The target is the Inhibitor I9 domain-containing protein from Penicillium.

Target sequence: MAENDYVVVFKDTATNDQIDKYANRVTNAGGSIHSIYYRNDNPIIYGFIAGIPHHIYSSFQDDDLIEYVEDVEAKEPL

Starting minibinder sequence: NPGAPISERQRARLIRMLENAEIHVTELGLDFLLPPIDEMLDALRNDPGVTEGDGERFMRVILFIVIIPWKYLKAQ

Here is the predicted structure of the unmutated complex.
């Protein structure tokens, strides 16, 4: 099953329990959670890096709690 | 409206993200990332002309900083 790696950033209104539900959707669809940031001390972002299967990727882009979904291989701005 | 002034909520959010990024970058020894972080913080703290378009660009840099440690470990 084809998948790409993404960083997913949630809006500051999202709770940790809500973000957990999205992480579970990824694993339930056959994807992988690579890194979790939203429960760290001094988190940079509220979100995670995940391998998201292609067939569910678009649902993450249209979600009201998600602010950014960025391909890990996106062009470096620096 | 990428030319509109950045909202105060988004300004504060980006400042928090960048302050936390400095802590993690320093802990990881990735000092080459400190100058761009300091430049963005200076703009967000001191320049009332920061736009929503600037904020989106700053967010993309923040996400790059988040991804680097993961990419580096994955390459190892």
């Amino acid at each position: 099953m084809a998948e790409n790696d993404y960083v997913v950033v949630f809006k500051d209104t999202a709770t940790n329990d809500q973000i957990d539900k999205y992480a579970n959707r990824v694993t339930n669809a056959g994807g992988s959670i690579h890194s979790i940031y939203y429960r760290n001390d001094n988190p940079i972002i509220y979100g995670f890096i995940a391998g998201i299967p292609h067939h569910i990727y678009s649902s993450f882009q249209d979600d009201d709690l998600i602010e950014y979904v960025e391909d890990v291989e996106a062009k470096e701005p620096l | 409206n990428p030319g509109a002034p950045i909202s105060e909520r988004q300004r504060a959010r980006l400042i928090r993200m960048l302050e936390n990024a400095e802590i993690h970058v320093t802990e990881l020894g990735l000092d080459f990332l400190l100058p761009p972080i300091d430049e963005m913080l200076d703009a967000l703290r001191n320049d009332p002309g920061v736009t929503e378009g600037d904020g989106e660009r700053f967010m993309r840099v923040i996400l790059f900083i988040v991804i680097i440690p993961w990419k580096y470990l994955k390459a190892q």

All structures here are computed, so every effect on binding is a prediction rather than a measurement.

The first variant makes the replacement Trp70Asn in the binder's third helix, where the tryptophan lies against the target's Asp5, His34, Ile49 and Val72. It is predicted to bind more weakly than the starting design, which remains the running best. Asparagine reaches only Ile49, probably because a small polar group cannot cover the surface that the broad indole ring does.

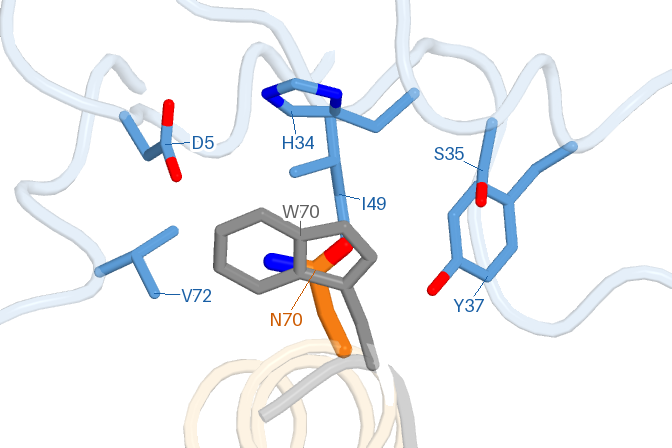
Trp70Asn, with the old side chain in gray, the new one in orange, and target residues including Asp5, His34, Ile49 and Val72 in blue. These views use one predicted model apiece and draw its polar contacts as dashes; the text counts only contacts that most of the models share.

Ala21Val enlarges a side chain in the binder's first helix that rests on target Ile44. Predicted binding is reduced, and alanine stays. Valine still touches Ile44, but binder Asn20 loses its packing against target Pro43 and Ile44, suggesting that the branched side chain crowds a close fit.

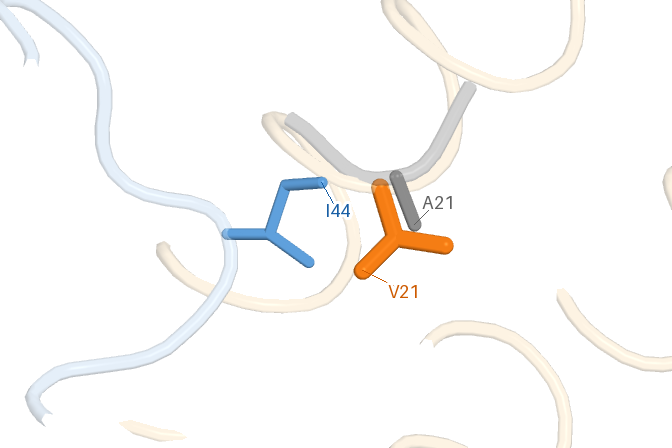
Ala21Val beside target Ile44.

His24Asn replaces a first-helix histidine that packs against target Ile44 and hydrogen-bonds to the backbone of target Asn42. Predicted binding is essentially unchanged, so the starting design is kept. Asparagine makes the same contacts, and the ring appears dispensable.

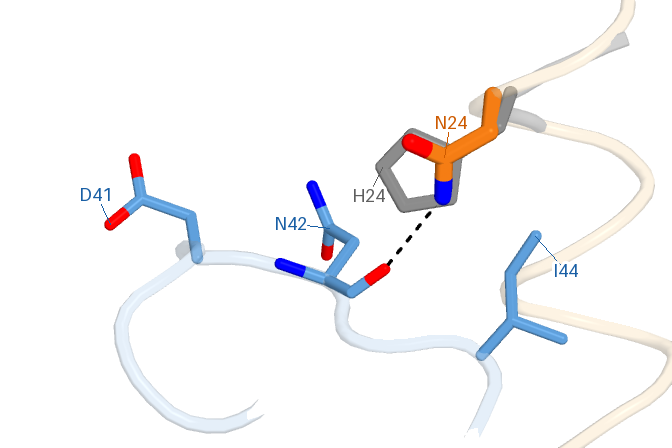
His24Asn with target Asp41, Asn42 and Ile44.

In Ile23Arg/Arg60Tyr, the first-helix isoleucine being replaced leans on target Asn42, while the third-helix arginine only grazes target Pro77. This variant scores above the starting design and becomes the running best. Arg23 makes little contact with Asn42, whereas Tyr60 packs against target Tyr68 and Glu70 and hydrogen-bonds to the latter. Those contacts could explain the predicted gain, but this comparison cannot separate the two replacements.

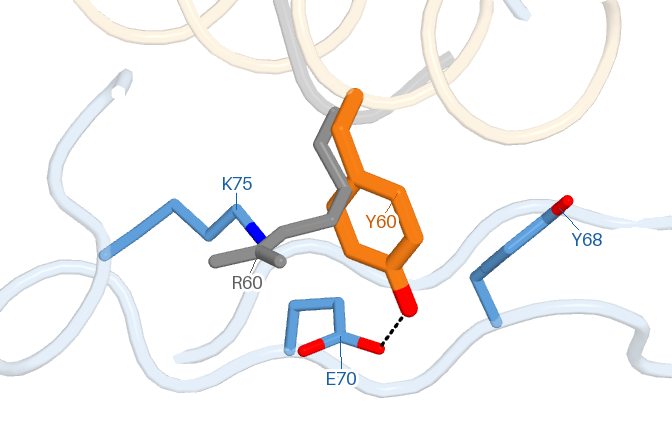
Arg60Tyr with target Tyr68, Glu70 and Lys75.

Ile67Val/Trp70Thr shrinks two third-helix residues: the isoleucine sits on target Val7 and Val72, and the tryptophan spans target Asp5, His34, Ile49 and Val72. The pair is expected to reduce affinity and is dropped. Val67 keeps its partners and adds Ile49, but Thr70 touches only Ile49. The resemblance to Trp70Asn points to the missing indole, although the valine may contribute.

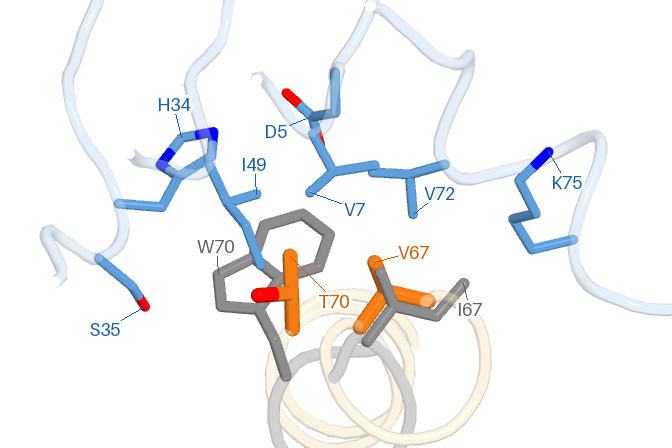
Ile67Val/Trp70Thr among target residues including Val7, His34, Ile49 and Val72.

Tyr60Asn/Leu63His exchanges the tyrosine that engages target Tyr68 and Glu70, along with a leucine one turn away that touches both and also target Val7. The result is a large predicted loss, and neither replacement is kept. The model cannot place this binder reliably, so there are no new contacts to interpret. Making two neighboring residues more polar plausibly disrupts a hydrophobic patch.

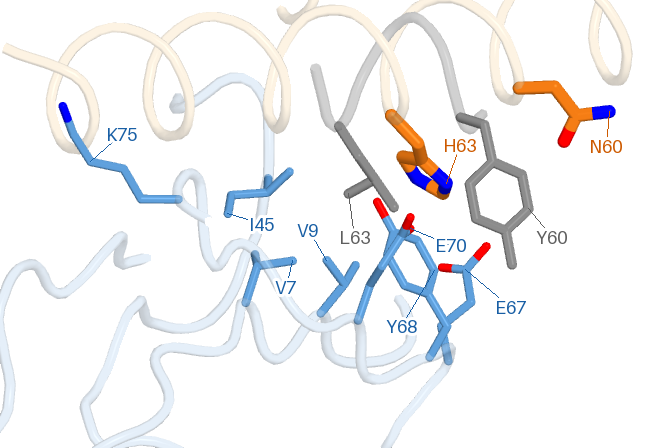
Tyr60Asn/Leu63His with target residues including Val7, Tyr68 and Glu70.

His24Glu returns to the histidine that contacts target Ile44 and the Asn42 backbone. This variant is predicted to bind more tightly and takes over as the running best. Glutamate keeps the Ile44 packing but gives up the hydrogen bond, so the contacts do not explain the gain. One possibility is that it stabilizes the binder's own helix.

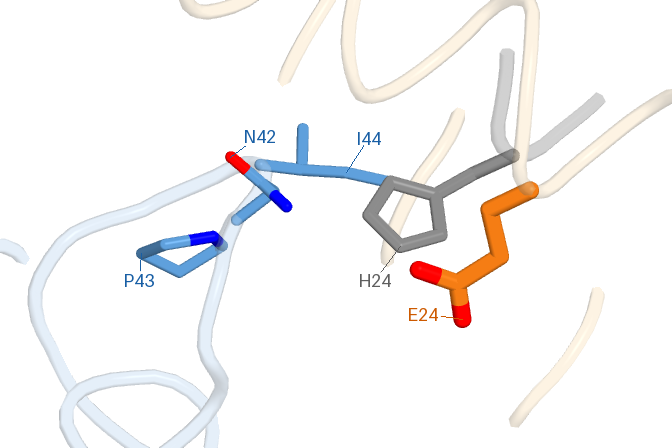
His24Glu with target Asn42, Pro43 and Ile44.

Asn20Arg/Lys71Arg alters both contacting helices. The asparagine nestles against the target's Asn42–Ile44 loop, hydrogen-bonding to the backbone of Asn42 and Pro43; the lysine bonds to the backbone of target Val72 and forms a salt bridge with Glu73. The variant scores far below the running best and is discarded. Arg20 trades the Asn42 hydrogen bond for one to target Tyr46, Arg71 switches its salt bridge to target Glu76, and binder Leu63 and Ile67 lose some packing. Bulkier side chains may unsettle the fit, though either replacement could be responsible.

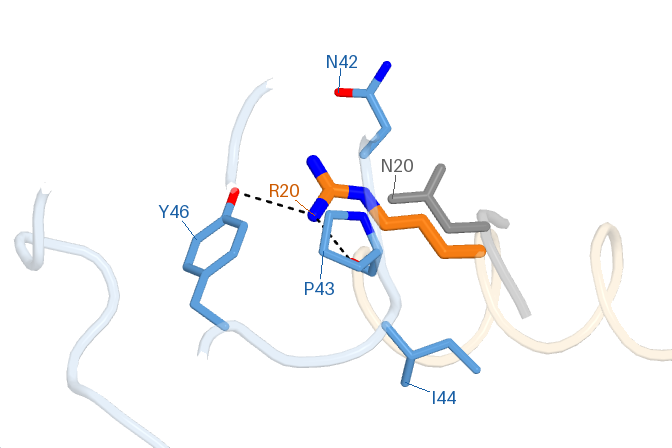
Asn20Arg with target Asn42, Pro43, Ile44 and Tyr46.

Glu56Arg reverses the charge of a third-helix residue that packs against target Tyr68 and hydrogen-bonds to it. Predicted binding is reduced, so glutamate remains. Arginine hardly reaches Tyr68, and the likely cost is the carboxylate, a good acceptor for a tyrosine hydroxyl.

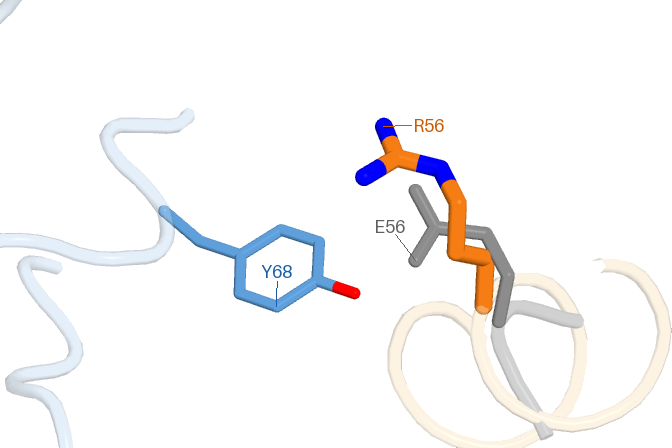
Glu56Arg beside target Tyr68.

Asp31His lies in the binder's second helix, where the aspartate has no lasting contact with the target. The variant scores level with the running best and is not adopted. Histidine also stays clear of the target, which probably explains the indifference.

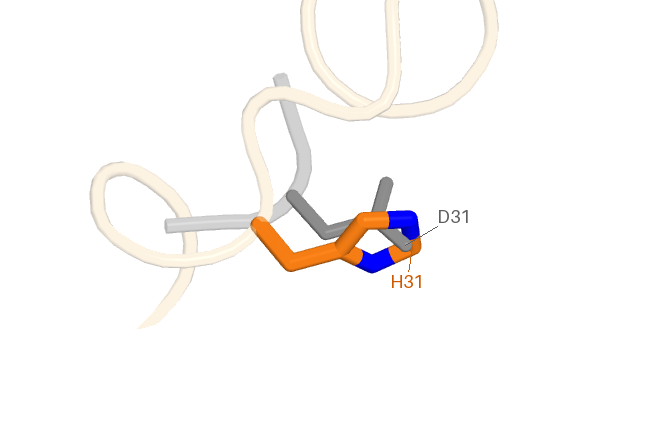
Asp31His, with no target residue near enough to be drawn.

Arg23Met replaces the arginine introduced earlier, which now packs against target Asn42. This is predicted to weaken binding, and arginine is retained. Methionine scarcely touches Asn42, and binder Asn20 loses its hydrogen bond to that residue's backbone. A long polar side chain may help seat the helix against this polar part of the loop.

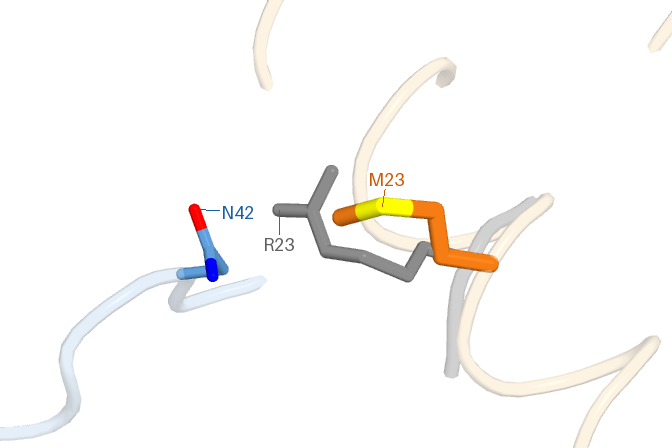
Arg23Met beside target Asn42.

Lys71Asn shortens and neutralizes the binder residue that bonds to the target's Val72 backbone and pairs with Glu73. A predicted loss follows, so lysine stays. Asparagine only brushes Val72, and binder Lys74 takes up the Glu73 salt bridge, apparently without compensating fully. Lysine's reach and charge both seem useful here.

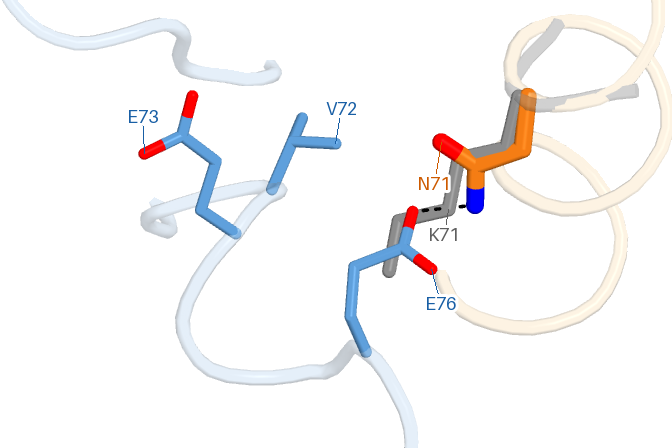
Lys71Asn with target Val72, Glu73 and Glu76.

Pro69Val replaces a third-helix proline that makes no consistent target contact. Predicted binding is greatly improved, and this variant becomes the running best. Valine makes no consistent contact either, but the first helix's contacts shift. Binder Arg13 and Arg16 replace Arg9 as salt-bridge partners of target Asp12, Arg16 packs against target Tyr46, and binder Asn20 and Glu24 ease away from target Ile44. Proline cannot donate a backbone hydrogen bond, so removing it may regularize the helix and improve how the whole binder sits.

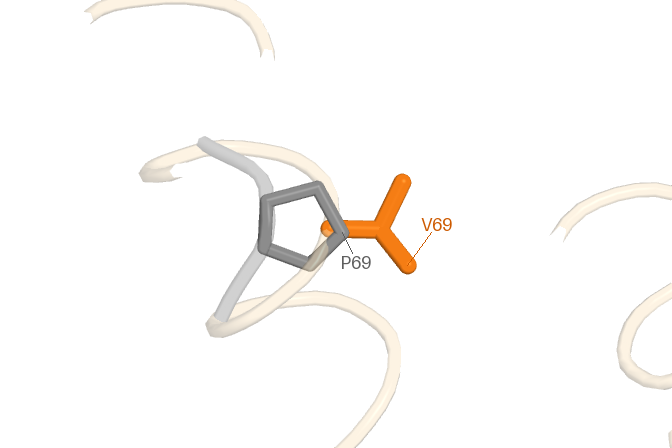
Pro69Val, with no target residue close enough to appear.

Met59Val/Leu63Arg changes two hydrophobic third-helix residues that both rest on target Tyr68. The variant is predicted to bind much more weakly and is set aside. Val59 still touches Tyr68, but Arg63 leaves it for target Val7 and Glu70, and binder Arg13 and Arg16 lose their salt bridges to target Asp12. Placing a charge in a hydrophobic patch is a plausible cause, though the valine's share is unknown.

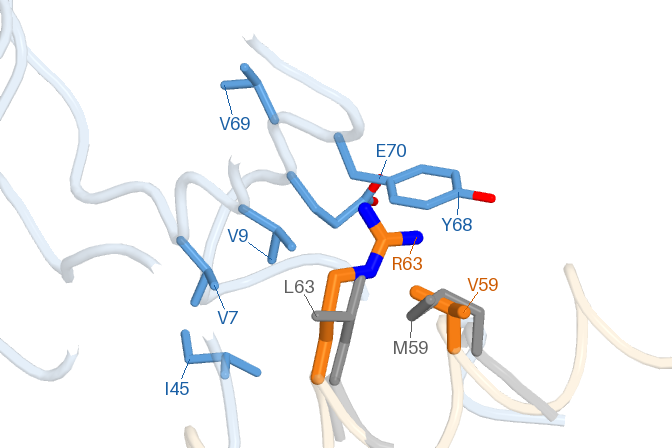
Met59Val/Leu63Arg with target residues including Val7, Tyr68 and Glu70.

Glu24Ala trims a binder glutamate that by now only skims target Ile44. Predicted binding is about the same, and glutamate is kept. Alanine is equally marginal at the interface, so whatever glutamate offered earlier may matter little after Pro69Val.

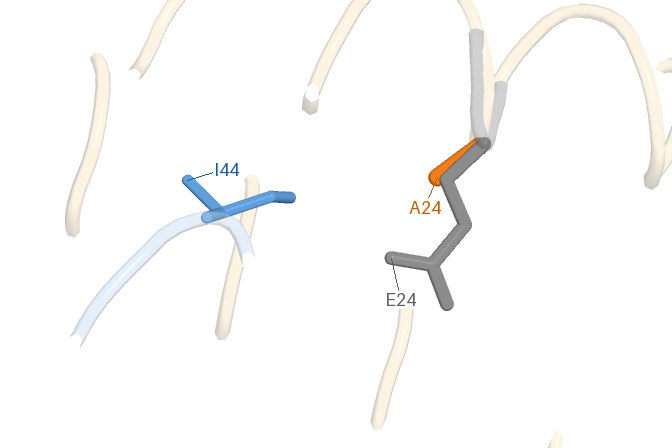
Glu24Ala beside target Ile44.

Phe64Arg replaces a third-helix ring that lies against Glu76 and Leu78 in the target's tail. The variant scores on a par with the running best, which stands. Arginine forms a salt bridge with target Glu70 and a hydrogen bond to the backbone of target Ala74, while binder Arg16 loses some of its contacts. Polar gains seem roughly to offset the losses.

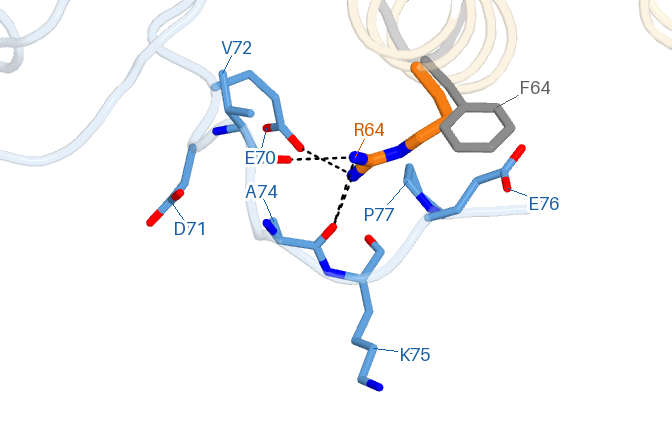
Phe64Arg with target residues including Glu70, Ala74 and Glu76.

Tyr60Phe removes the hydroxyl from a binder residue that packs against target Tyr68, Glu70 and Pro77 and hydrogen-bonds to Glu70. No clear change in affinity is expected, and tyrosine stays. Phenylalanine still packs against Tyr68 and Glu70, suggesting that the hydrogen bond adds little.

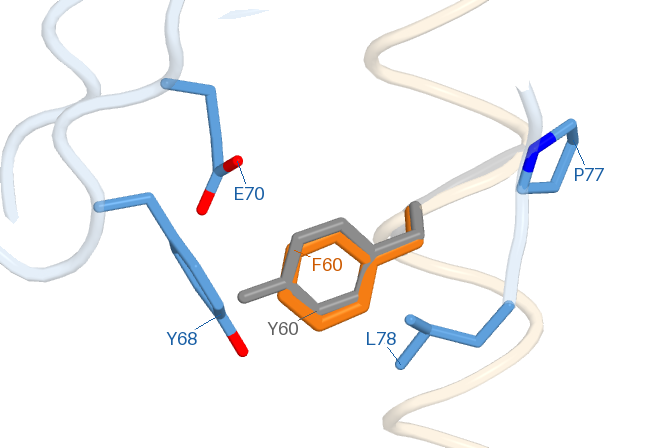
Tyr60Phe with target Tyr68, Glu70, Pro77 and Leu78.

Tyr60Arg restores the starting residue in place of that same tyrosine, which lies across target Tyr68, Glu70 and Pro77. Predicted binding is effectively unchanged, so the running best holds. Arginine now packs against Tyr68 and forms a salt bridge with Glu70, apparently an equivalent way to occupy the site. This cautions against crediting tyrosine alone for the earlier predicted gain from Ile23Arg/Arg60Tyr.

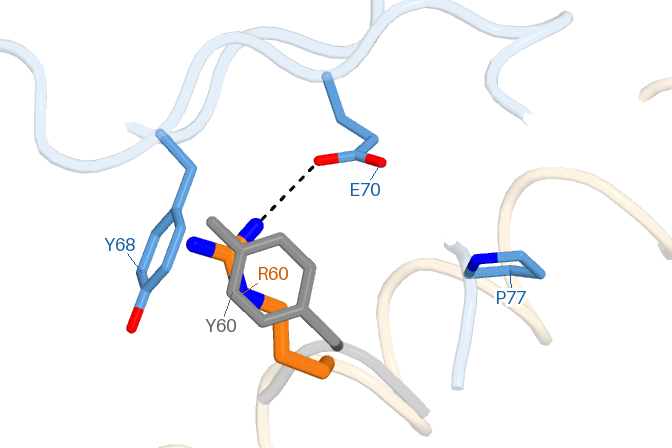
Tyr60Arg with target Tyr68, Glu70 and Pro77.

The best design overall carries Ile23Arg/His24Glu/Arg60Tyr/Pro69Val. It is predicted to bind far more tightly than the starting design, with a confidently modeled interface.

Final sequence: NPGAPISERQRARLIRMLENAEREVTELGLDFLLPPIDEMLDALRNDPGVTEGDGERFMYVILFIVIIVWKYLKAQ

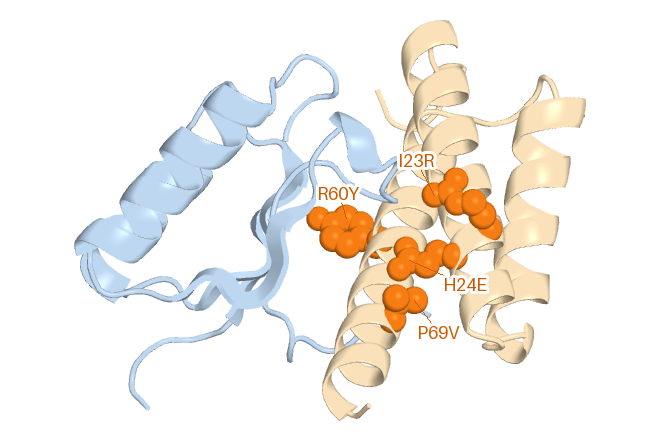
The final complex, with the target in pale blue, the binder in pale orange, and side chains that differ from the start as orange spheres.

The predictions favor a binder whose third helix lays hydrophobic side chains across the target's strands. A large aromatic such as binder Trp70 suits the surface around target His34, Ile49 and Val72, with binder Ile67 alongside on target Val7 and Val72. Around target Tyr68, they favor binder Glu56 as a hydrogen-bond acceptor and Met59 and Leu63 for packing, though the last two are tested only in paired replacements. Binder Lys71 suits target Glu73. Binder position 60 accepts tyrosine, phenylalanine or arginine, position 64 accepts phenylalanine or arginine, and position 69 is much better as valine than as proline.

On the first helix, the predictions favor the small Ala21 against target Ile44, with Asn20 and Arg23 meeting the backbone of the same target loop. Binder Arg13 and Arg16 pair with target Asp12 in the best model, though variants that lose the Arg16 salt bridge can score as well. Binder positions 24 and 31 look comparatively tolerant.

The changes they disfavor are shrinking binder Trp70, enlarging Ala21, reversing the charge of Glu56, and replacing Arg23 with methionine or Lys71 with asparagine. Polar or charged residues at binder position 63, and arginine at 20 together with 71, also call for caution, since each appears in a variant with a large predicted loss.